# Antibody substitutions at a mixed polar and nonpolar site on a TIGR04540 family protein

This site on a bacterial TIGR04540 family protein places nonpolar helical side chains beside an acidic residue, several lysines and a short loop with exposed backbone. An antibody Fv must cover the nonpolar surface while finding partners for the polar groups that it removes from water. All structures here are predicted, and the binding outcomes are computed from them rather than measured.

Target sequence: MNILKNPTTVKLLAAQLILACDAYISMKISEKQFKDLIFHYASYHGTKLFSHNGINPTVINRIGKKRLELVNIMLQGFQYKL

Starting Fv: VH: QVQLQESGPGLVKPSETLSLTCTVSGFPISGHHWHWVRQAPGKGLEWLGVIFSGFSTEYNTPFTSRLTISVDTSKNQFSLKLSSVTAADTAVYYCARIEDLTFAHWGQGTLVTVSS VL: EIVLTQSPDFQSVTPKEKVTITCRASQSVNSDLHWYQQKPDQSPKLLIKHATTLQSGIPSRFSGSGSGTDFTLTINSLEAEDAATYYCQQSGNLPLTFGQGTKLEIK

Here is the predicted structure of the unmutated complex.
């Protein structure tokens, strides 16, 4: 499975989040691998991942409610450690 | 550290539904994979299925018509229901958690006997 | 479904001897093959993960090797406490499957 670490657009980031969530759901990647990737996107692609009120609405619309919930769960520790 | 504990009736009559609950302590249940594995007396380990809380379930092929795995997030528990049981369903039932793609965390197991 | 076949089913072994248990997968699982020890009336215990990686807290006399379809668990210099049943398990594809087990007894 090839998931881009450094997507260049919001659309491409959302596509990677779908791939990563689905890989975690199907147990093709571990929780640590998944969480590390989500933290990487938050740290280095925050302008694409976030808007002023949380997760970028374009990302939300593209990945859907269930995957959004999963992304939010993985981000729980992010803000405390930064 | 995560701890898992199975609970439920130790005796179930044939044709009825076997129902077990796994209580998860020290770790949130949402967003993680939770498994059931069983072992008939003197036999090997058999994977029954997995629930990914809030998303999906996957059941081993022989059980797809009889097995339901569910989650109660308010109690931090997941459950197994196996319908239409026979003596062949007599086993020790384990709940388990995957870590690093392996079963590193198991409950202590509970014996369920299917008998008249 | 990926079938895992262990060999031997049973072995009676003298302390301090080397023990080799094999696991053959019906199709490649790459390195997604794990080994467990189970003593009577106990839950399985993870020994080796990802074919070769020793789990924390497991004695160094245990080792694993192989990839693809052919895997080996080795116990160097068997100790009495190693009497147990050993299982391989694959996580490469759903459904997850276990080998039939290898029961190891001490002479």
């Amino acid at each position: 499975m090839n998931i881009l670490k450094n997507p260049t657009t919001v659309k491409l980031l959302a596509a990677q989040l779908i791939l990563a969530c689905d890989a975690y759901i199907s147990m093709k990647i571990s929780e640590k691998q998944f969480k590390d990737l989500i933290f990487h996107y938050a740290s280095y692609h925050g302008t694409k991942l976030f808007s002023h009120n949380g997760i970028n609405p374009t990302v939300i619309n593209r990945i859907g409610k269930k995957r959004l919930e999963l992304v939010n769960i993985m981000l729980q520790g992010f803000q405390y450690k930064l | 550290q995560v701890q898992l504990q199975e609970s439920g009736p130790g005796l179930v009559k044939p044709s009825e539904t076997l129902s077990l609950t796994c209580t998860v302590s020290g770790f949130p249940i949402s967003g993680h994979h939770w498994h059931w594995v069983r072992q008939a007396p003197g036999k090997g380990l058999e994977w029954l299925g997995v629930i990914f809380s809030g998303f999906s379930t996957e059941y081993n092929t022989p059980f797809t018509s009889r097995l339901t795995i569910s989650v109660d997030t308010s109690k931090n528990q997941f459950s197994l229901k196996l319908s239409s049981v026979t003596a062949a369903d007599t086993a020790v039932y384990y709940c388990a958690r995957i870590e690093d793609l392996t079963f590193a965390h198991w409950g202590q197991g509970t014996l369920v006997t299917v008998s008249s | 479904e990926i079938v895992l076949t262990q060999s031997p089913d049973f072995q009676s072994v003298t302390p301090k001897e080397k023990v080799t248990i094999t696991c053959r997968a019906s199709q490649s699982v790459n390195s997604d093959l794990h080994w467990y020890q189970q003593k009577p009336d106990q839950s399985p215990k993870l020994l080796i993960k990802h074919a070769t990686t020793l789990q924390s807290g497991i004695p160094s006399r245990f080792s694993g090797s192989g990839s693809g379809t052919d895997f080996t668990l080795t116990i160097n210099s068997l100790e009495a406490e190693d009497a147990a049943t050993y299982y391989c398990q694959q996580s490469g594809n759903l459904p997850l499957t276990f080998g039939q087990g290898t029961k190891l007894e001490i002479k």

Residues are numbered sequentially along each chain, not by an antibody scheme. Each mutant is made from, and compared with, the best design so far, initially the starting Fv.

## Heavy-chain D100N

Computed against the starting Fv, D100N is negative for binding. Heavy-chain Asp100, in CDR-H3, only grazes target Ser30, and the mutant has no reliable pose. Asparagine keeps the size but removes the charge, so electrostatics may matter, although this faint contact does not explain the loss.

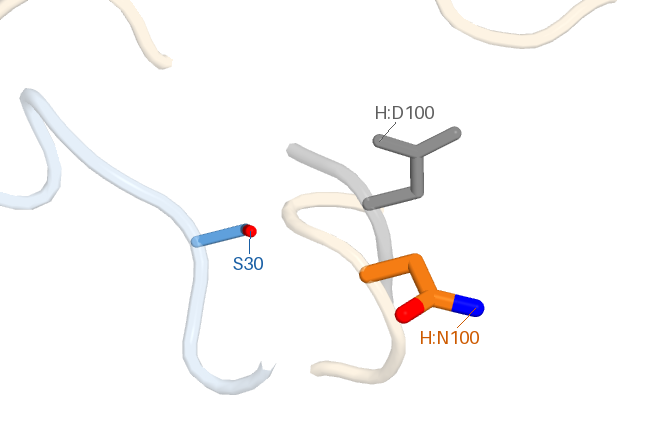
Heavy-chain D100N is shown near target Ser30, with the old side chain gray, the new one orange and the target blue. Each close-up shows one of several predicted models, with close polar atoms joined by dashes; the text counts only contacts that most of the models share.

## Heavy-chain H32R

H32R is predicted to leave the Fv better able to bind the target. Heavy-chain His32, in CDR-H1, hydrogen-bonds to target Tyr24 and Glu31 and rests against the latter. Arginine keeps that packing and exchanges the hydrogen bonds for a salt bridge to Glu31. Its positive charge probably suits the carboxylate better than a mostly neutral imidazole does. H32R is carried forward.

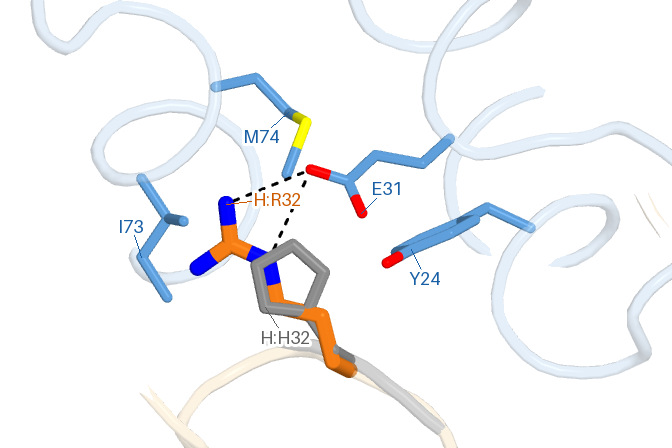
Heavy-chain H32R is shown with target Tyr24, Glu31, Ile73 and Met74.

## Heavy-chain R32A and F52R

With R32A and F52R in place, the Fv is predicted to fall far below the best design so far. Alanine cannot form the salt bridge to target Glu31, and arginine introduces charge where heavy-chain Phe52, in CDR-H2, lies against target Tyr24, Ile25 and Leu70. The mutant's placement is uncertain, and either substitution could be responsible.

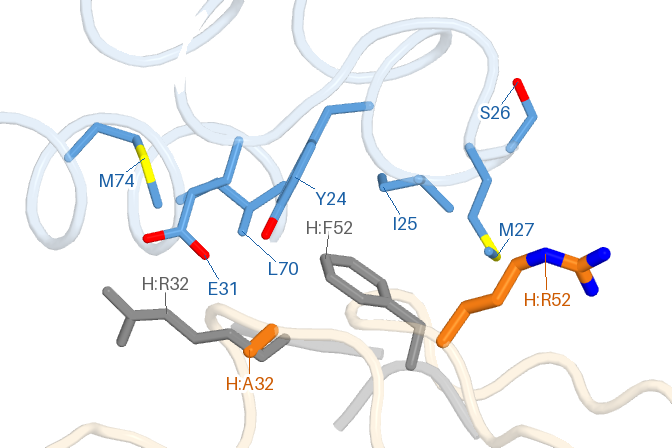
Heavy-chain R32A and F52R are shown with target residues including Tyr24, Ile25, Glu31 and Leu70.

## Heavy-chain G54S

The modelled affinity of G54S is far lower than that of the best design so far. The backbone of heavy-chain Gly54, in CDR-H2, hydrogen-bonds to target Lys66, whereas the serine mutant yields no dependable pose. The loop may need a conformation or a close approach that glycine allows more readily.

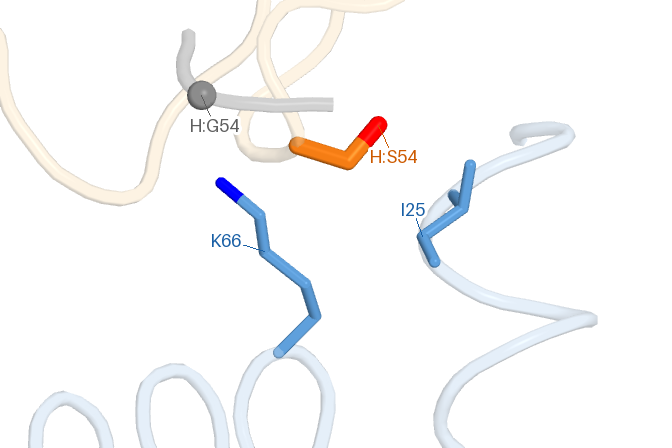
Heavy-chain G54S is overlaid on the earlier design's pose, beside target Ile25 and Lys66.

## Heavy-chain D100L

According to the prediction, D100L binds worse than the best design so far. Leucine packs against target Lys32, whereas aspartate only brushes target Ser30, so added contact is not enough. Both leucine and asparagine remove a negative charge, which suggests a longer-range electrostatic role for aspartate or a role in shaping CDR-H3.

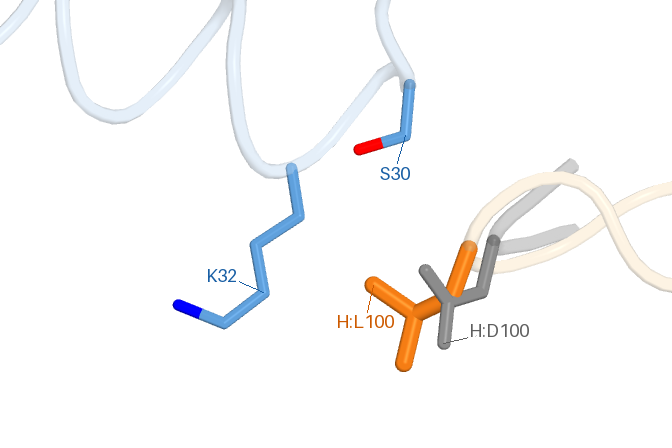
Heavy-chain D100L is shown with target Ser30 and Lys32.

## Heavy-chain R32H and R97Y

Computed against the best design so far, R32H with R97Y is strongly negative for binding. Heavy-chain Arg97, in CDR-H3, joins Arg32 in pairing with target Glu31. Removing both salt bridges plausibly accounts for the loss, but the new side chains cannot be placed with confidence.

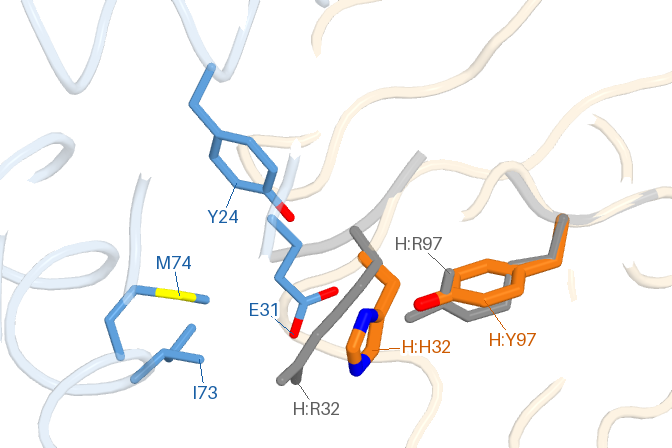
Heavy-chain R32H and R97Y are overlaid on the earlier design's pose, near target Tyr24, Glu31, Ile73 and Met74.

## Heavy-chain R32F and L101Y

R32F with L101Y is expected to leave the Fv much less able to bind. Phenylalanine removes a charged partner of target Glu31, and tyrosine adds bulk where heavy-chain Leu101, in CDR-H3, meets target Ser30. No trustworthy pose emerges, and the two effects cannot be separated.

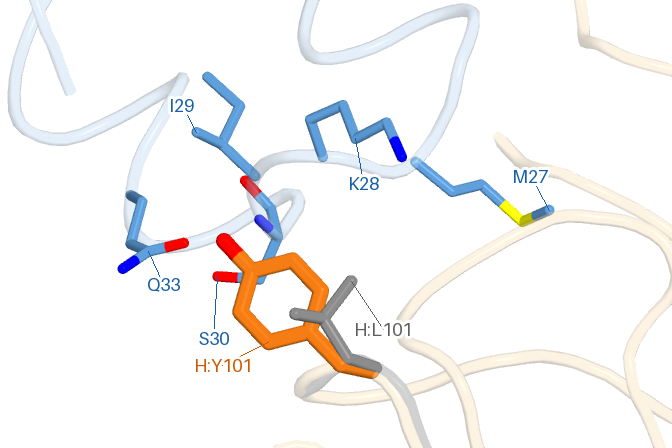
Heavy-chain L101Y is overlaid on the earlier design's pose, beside target Met27 through Ser30 and Gln33.

## Heavy-chain R32I and H33V

With R32I and H33V in place, the modelled Fv greatly underperforms the best design so far. Heavy-chain His33, in CDR-H1, hydrogen-bonds to the backbone of target Tyr24 and Ile25 and packs against both and Met27. Valine's side chain cannot make those bonds, nor can isoleucine pair with target Glu31. Both losses may contribute, though the binding geometry is unresolved.

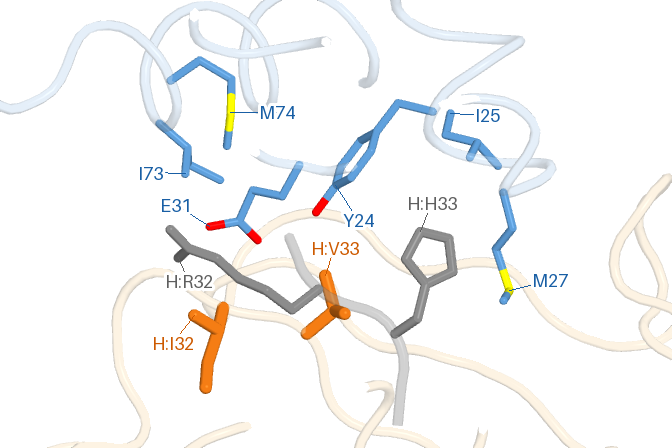
Heavy-chain R32I and H33V are shown with target residues including Tyr24, Ile25, Met27 and Glu31.

## Heavy-chain F52D

The predicted affinity of F52D is lower than that of the best design so far. Phenylalanine covers target Tyr24, Ile25 and Leu70, while aspartate scarcely reaches the first two. A short, charged side chain is probably a poor match for this largely nonpolar patch.

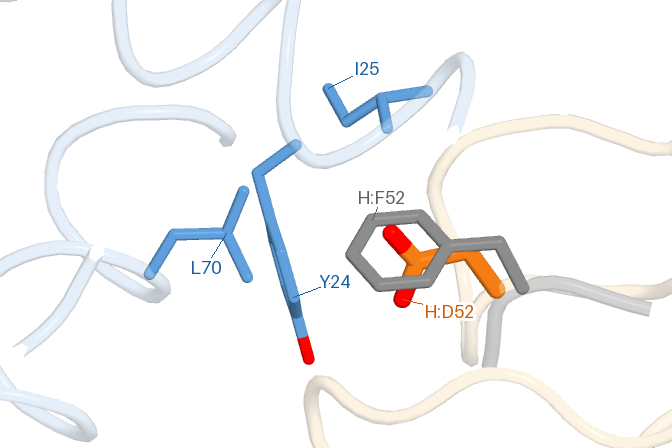
Heavy-chain F52D is shown with target Tyr24, Ile25 and Leu70.

## Heavy-chain R32H and light-chain G92W

According to the prediction, this mutant binds far worse than the best design so far. Heavy-chain His32 regains its hydrogen bonds to target Tyr24 and Glu31 at the expense of the salt bridge. Light-chain Trp92, in CDR-L3, keeps glycine's backbone hydrogen bond to target Lys28 and adds no contact. The lost salt bridge likely contributes, but the contacts do not explain so large a drop.

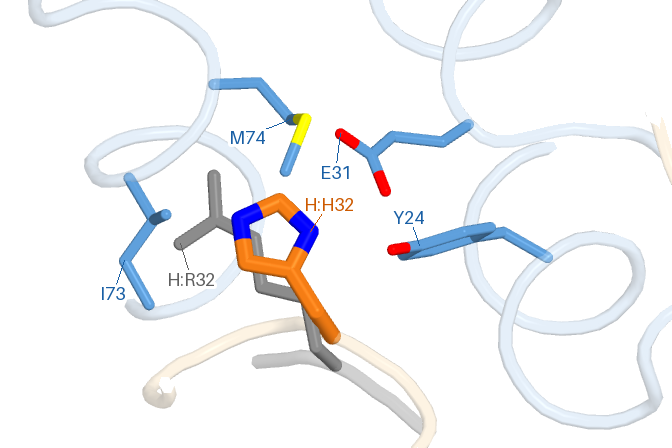
Heavy-chain R32H is shown with target Tyr24, Glu31, Ile73 and Met74.

## Heavy-chain H35F and L101S

Computed against the best design so far, H35F with L101S is roughly flat for binding. Heavy-chain Phe35, in CDR-H1, contacts target Met27 as histidine does, while Ser101 gives up most of leucine's contact with target Ser30. Both substitutions may be tolerated, or their effects may cancel. Neither is retained.

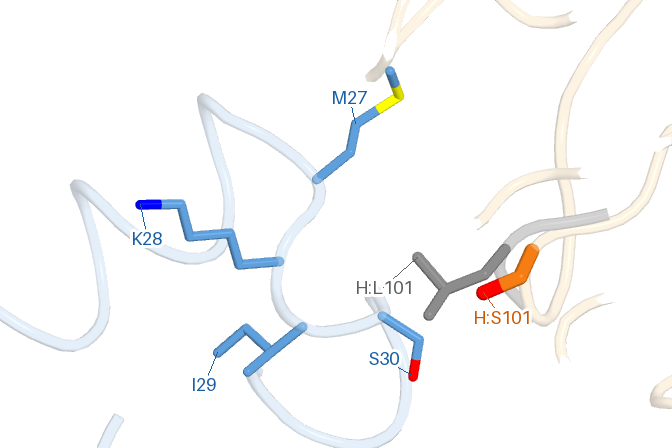
Heavy-chain L101S is shown with target Met27, Lys28, Ile29 and Ser30.

## Heavy-chain R32W and R97H

R32W with R97H is predicted to leave the Fv far less able to bind. Both arginines that pair with target Glu31 give way to largely uncharged rings, and the complex cannot be modelled reliably. As with R32H and R97Y, leaving the carboxylate without a charged partner is a plausible cause.

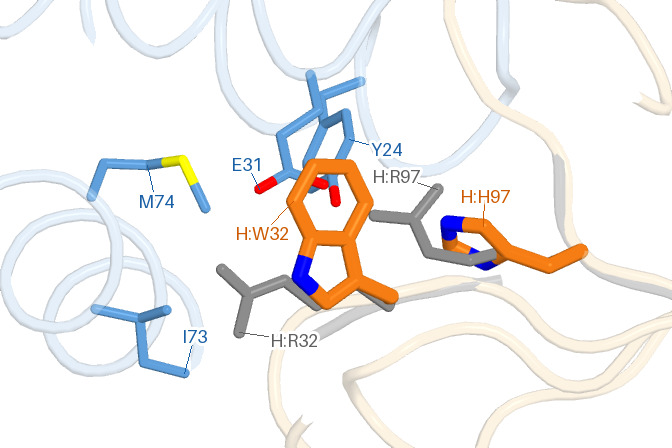
Heavy-chain R32W and R97H are overlaid on the earlier design's pose, near target Tyr24, Glu31, Ile73 and Met74.

## Heavy-chain R32Y

With R32Y in place, the Fv is computed to underperform the best design so far by a wide margin. Tyrosine cannot reproduce the salt bridge to target Glu31, and its position is uncertain. In this background, replacing heavy-chain Arg32 alone can produce a large loss, which cautions against blaming the accompanying substitutions in the earlier pairs.

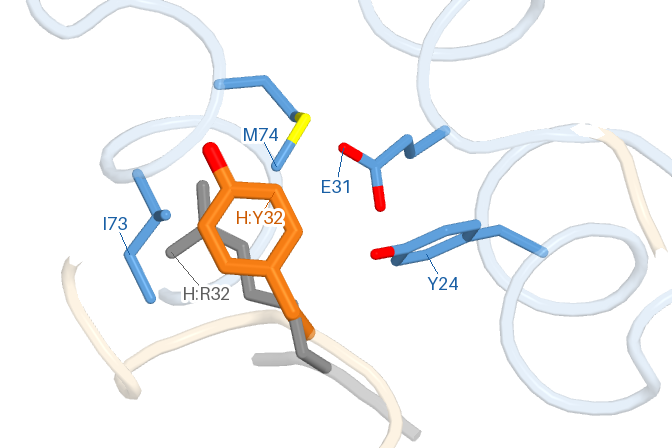
Heavy-chain R32Y is shown with target Tyr24, Glu31, Ile73 and Met74.

## Heavy-chain R32Y and H33D

The expected affinity of R32Y with H33D is far lower than that of the best design so far. The mutant lacks one salt bridge to target Glu31 and the histidine that engages target Tyr24, Ile25 and Met27, and it has no well-defined pose. Because R32Y alone is so costly, the effect of H33D remains unknown.

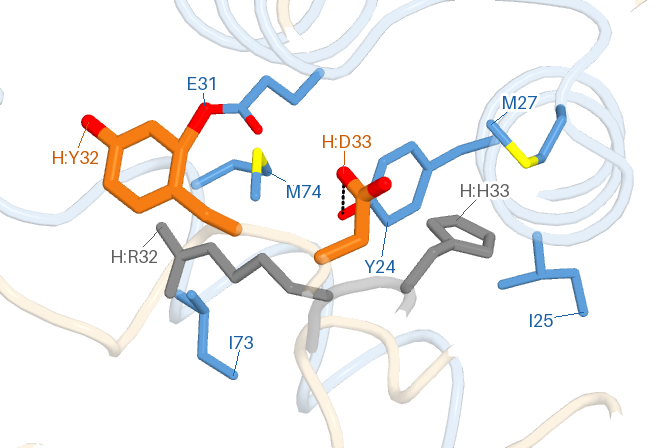
Heavy-chain R32Y and H33D are shown with target residues including Tyr24, Ile25, Met27 and Glu31.

## Heavy-chain S56G and light-chain D32R

According to the prediction, this mutant binds better than the best design so far. Heavy-chain Ser56, in CDR-H2, only skims target Ile25, and glycine makes no persistent contact. Light-chain Asp32, in CDR-L1, also lacks a lasting contact, but arginine lies against target Lys28 and hydrogen-bonds to its backbone. This shows how a long basic side chain can engage a lysine despite their like charges. The new contact may explain the gain, although glycine could also help by relaxing CDR-H2. Both substitutions are carried forward.

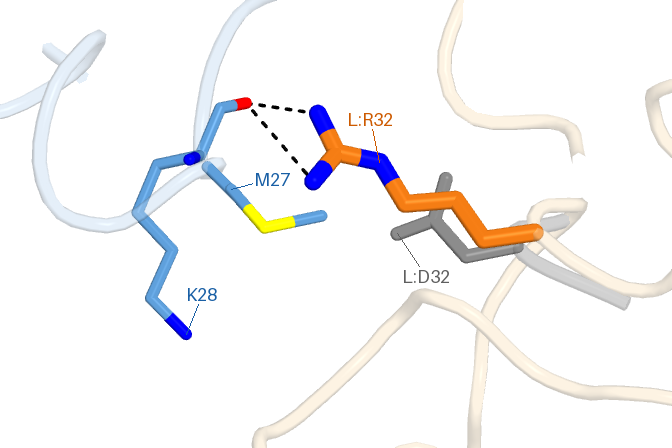
Light-chain D32R is shown with target Met27 and Lys28.

## Heavy-chain F52L and light-chain G92R

Computed against the best design so far, this pair is positive for binding. Heavy-chain Leu52 preserves nonpolar packing against target Tyr24 and Ile25 but loses that with Leu70. Light-chain Arg92 makes the same backbone hydrogen bond to target Lys28 as glycine. These contacts do not explain the gain, and neither substitution can be credited alone. Both are carried forward.

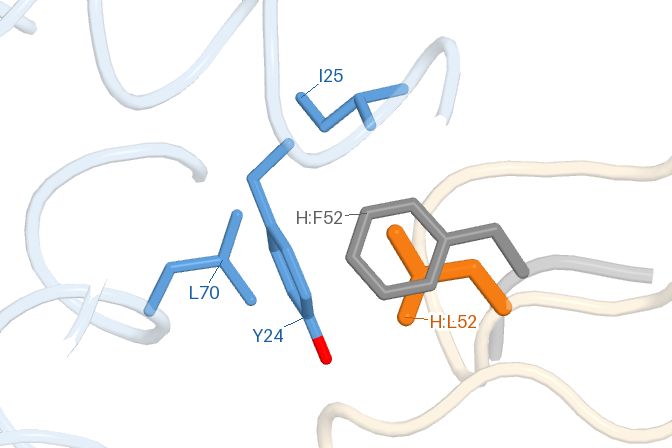
Heavy-chain F52L is shown with target Tyr24, Ile25 and Leu70.

## Heavy-chain R32Y

In this background, R32Y is predicted to leave the Fv about as able to bind as the best design so far. Tyrosine forfeits the salt bridge but still packs against target Glu31 and also reaches Ile73 and Met74. The substitutions acquired since the earlier R32Y mutant may steady the complex enough for this packing to compensate. Arginine is retained.

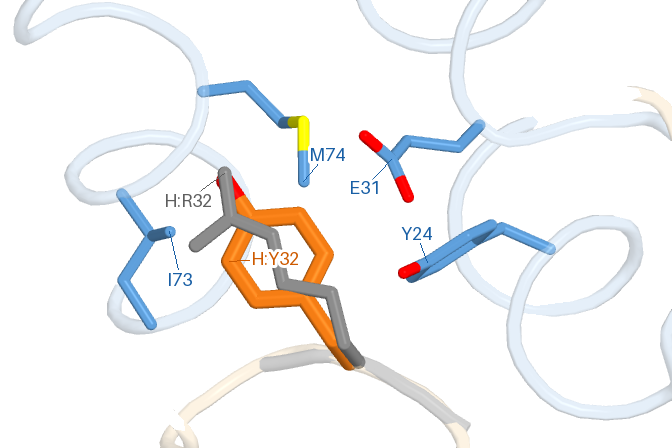
Heavy-chain R32Y is shown beside target Tyr24, Glu31, Ile73 and Met74.

## The resulting design

The best design overall carries heavy-chain H32R, F52L and S56G with light-chain D32R and G92R. It is predicted to bind far better than the starting Fv, and its interface is modelled with confidence.

Final Fv: VH: QVQLQESGPGLVKPSETLSLTCTVSGFPISGRHWHWVRQAPGKGLEWLGVILSGFGTEYNTPFTSRLTISVDTSKNQFSLKLSSVTAADTAVYYCARIEDLTFAHWGQGTLVTVSS VL: EIVLTQSPDFQSVTPKEKVTITCRASQSVNSRLHWYQQKPDQSPKLLIKHATTLQSGIPSRFSGSGSGTDFTLTINSLEAEDAATYYCQQSRNLPLTFGQGTKLEIK

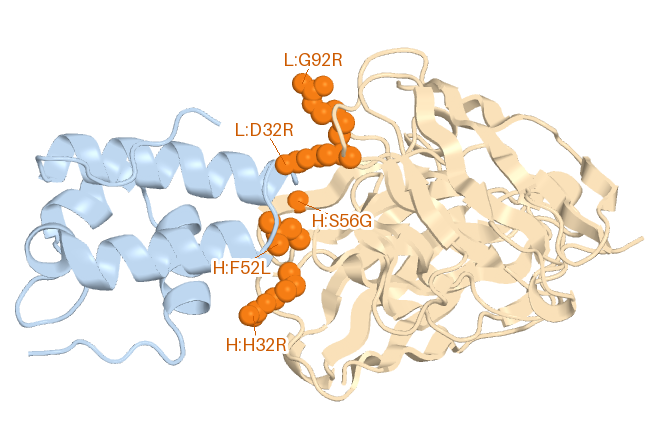
The whole final complex is shown with the target pale blue, the Fv pale orange and the side chains that differ from the start as orange spheres.

## What the target asks of a binder

The predictions favor arginines at heavy-chain positions 32 and 97, both paired with target Glu31. Tyrosine matches arginine at position 32 only after gains elsewhere in the Fv. Over target Tyr24, Ile25 and Leu70, the favored design places nonpolar side chains, heavy-chain Leu52 and Phe55. It also keeps heavy-chain His33 bonded to the target backbone, a ring at heavy-chain position 35 against target Met27, and heavy-chain Gly54 beside target Lys66. Light-chain Arg32, Asn93 and the backbone of Arg92 hydrogen-bond to target Lys28, although each of these arginines is assessed only as part of a pair.

The predictions argue against removing both charged partners of target Glu31, placing charge at heavy-chain position 52, replacing heavy-chain Gly54 with serine, or neutralizing heavy-chain Asp100, however little direct contact it makes.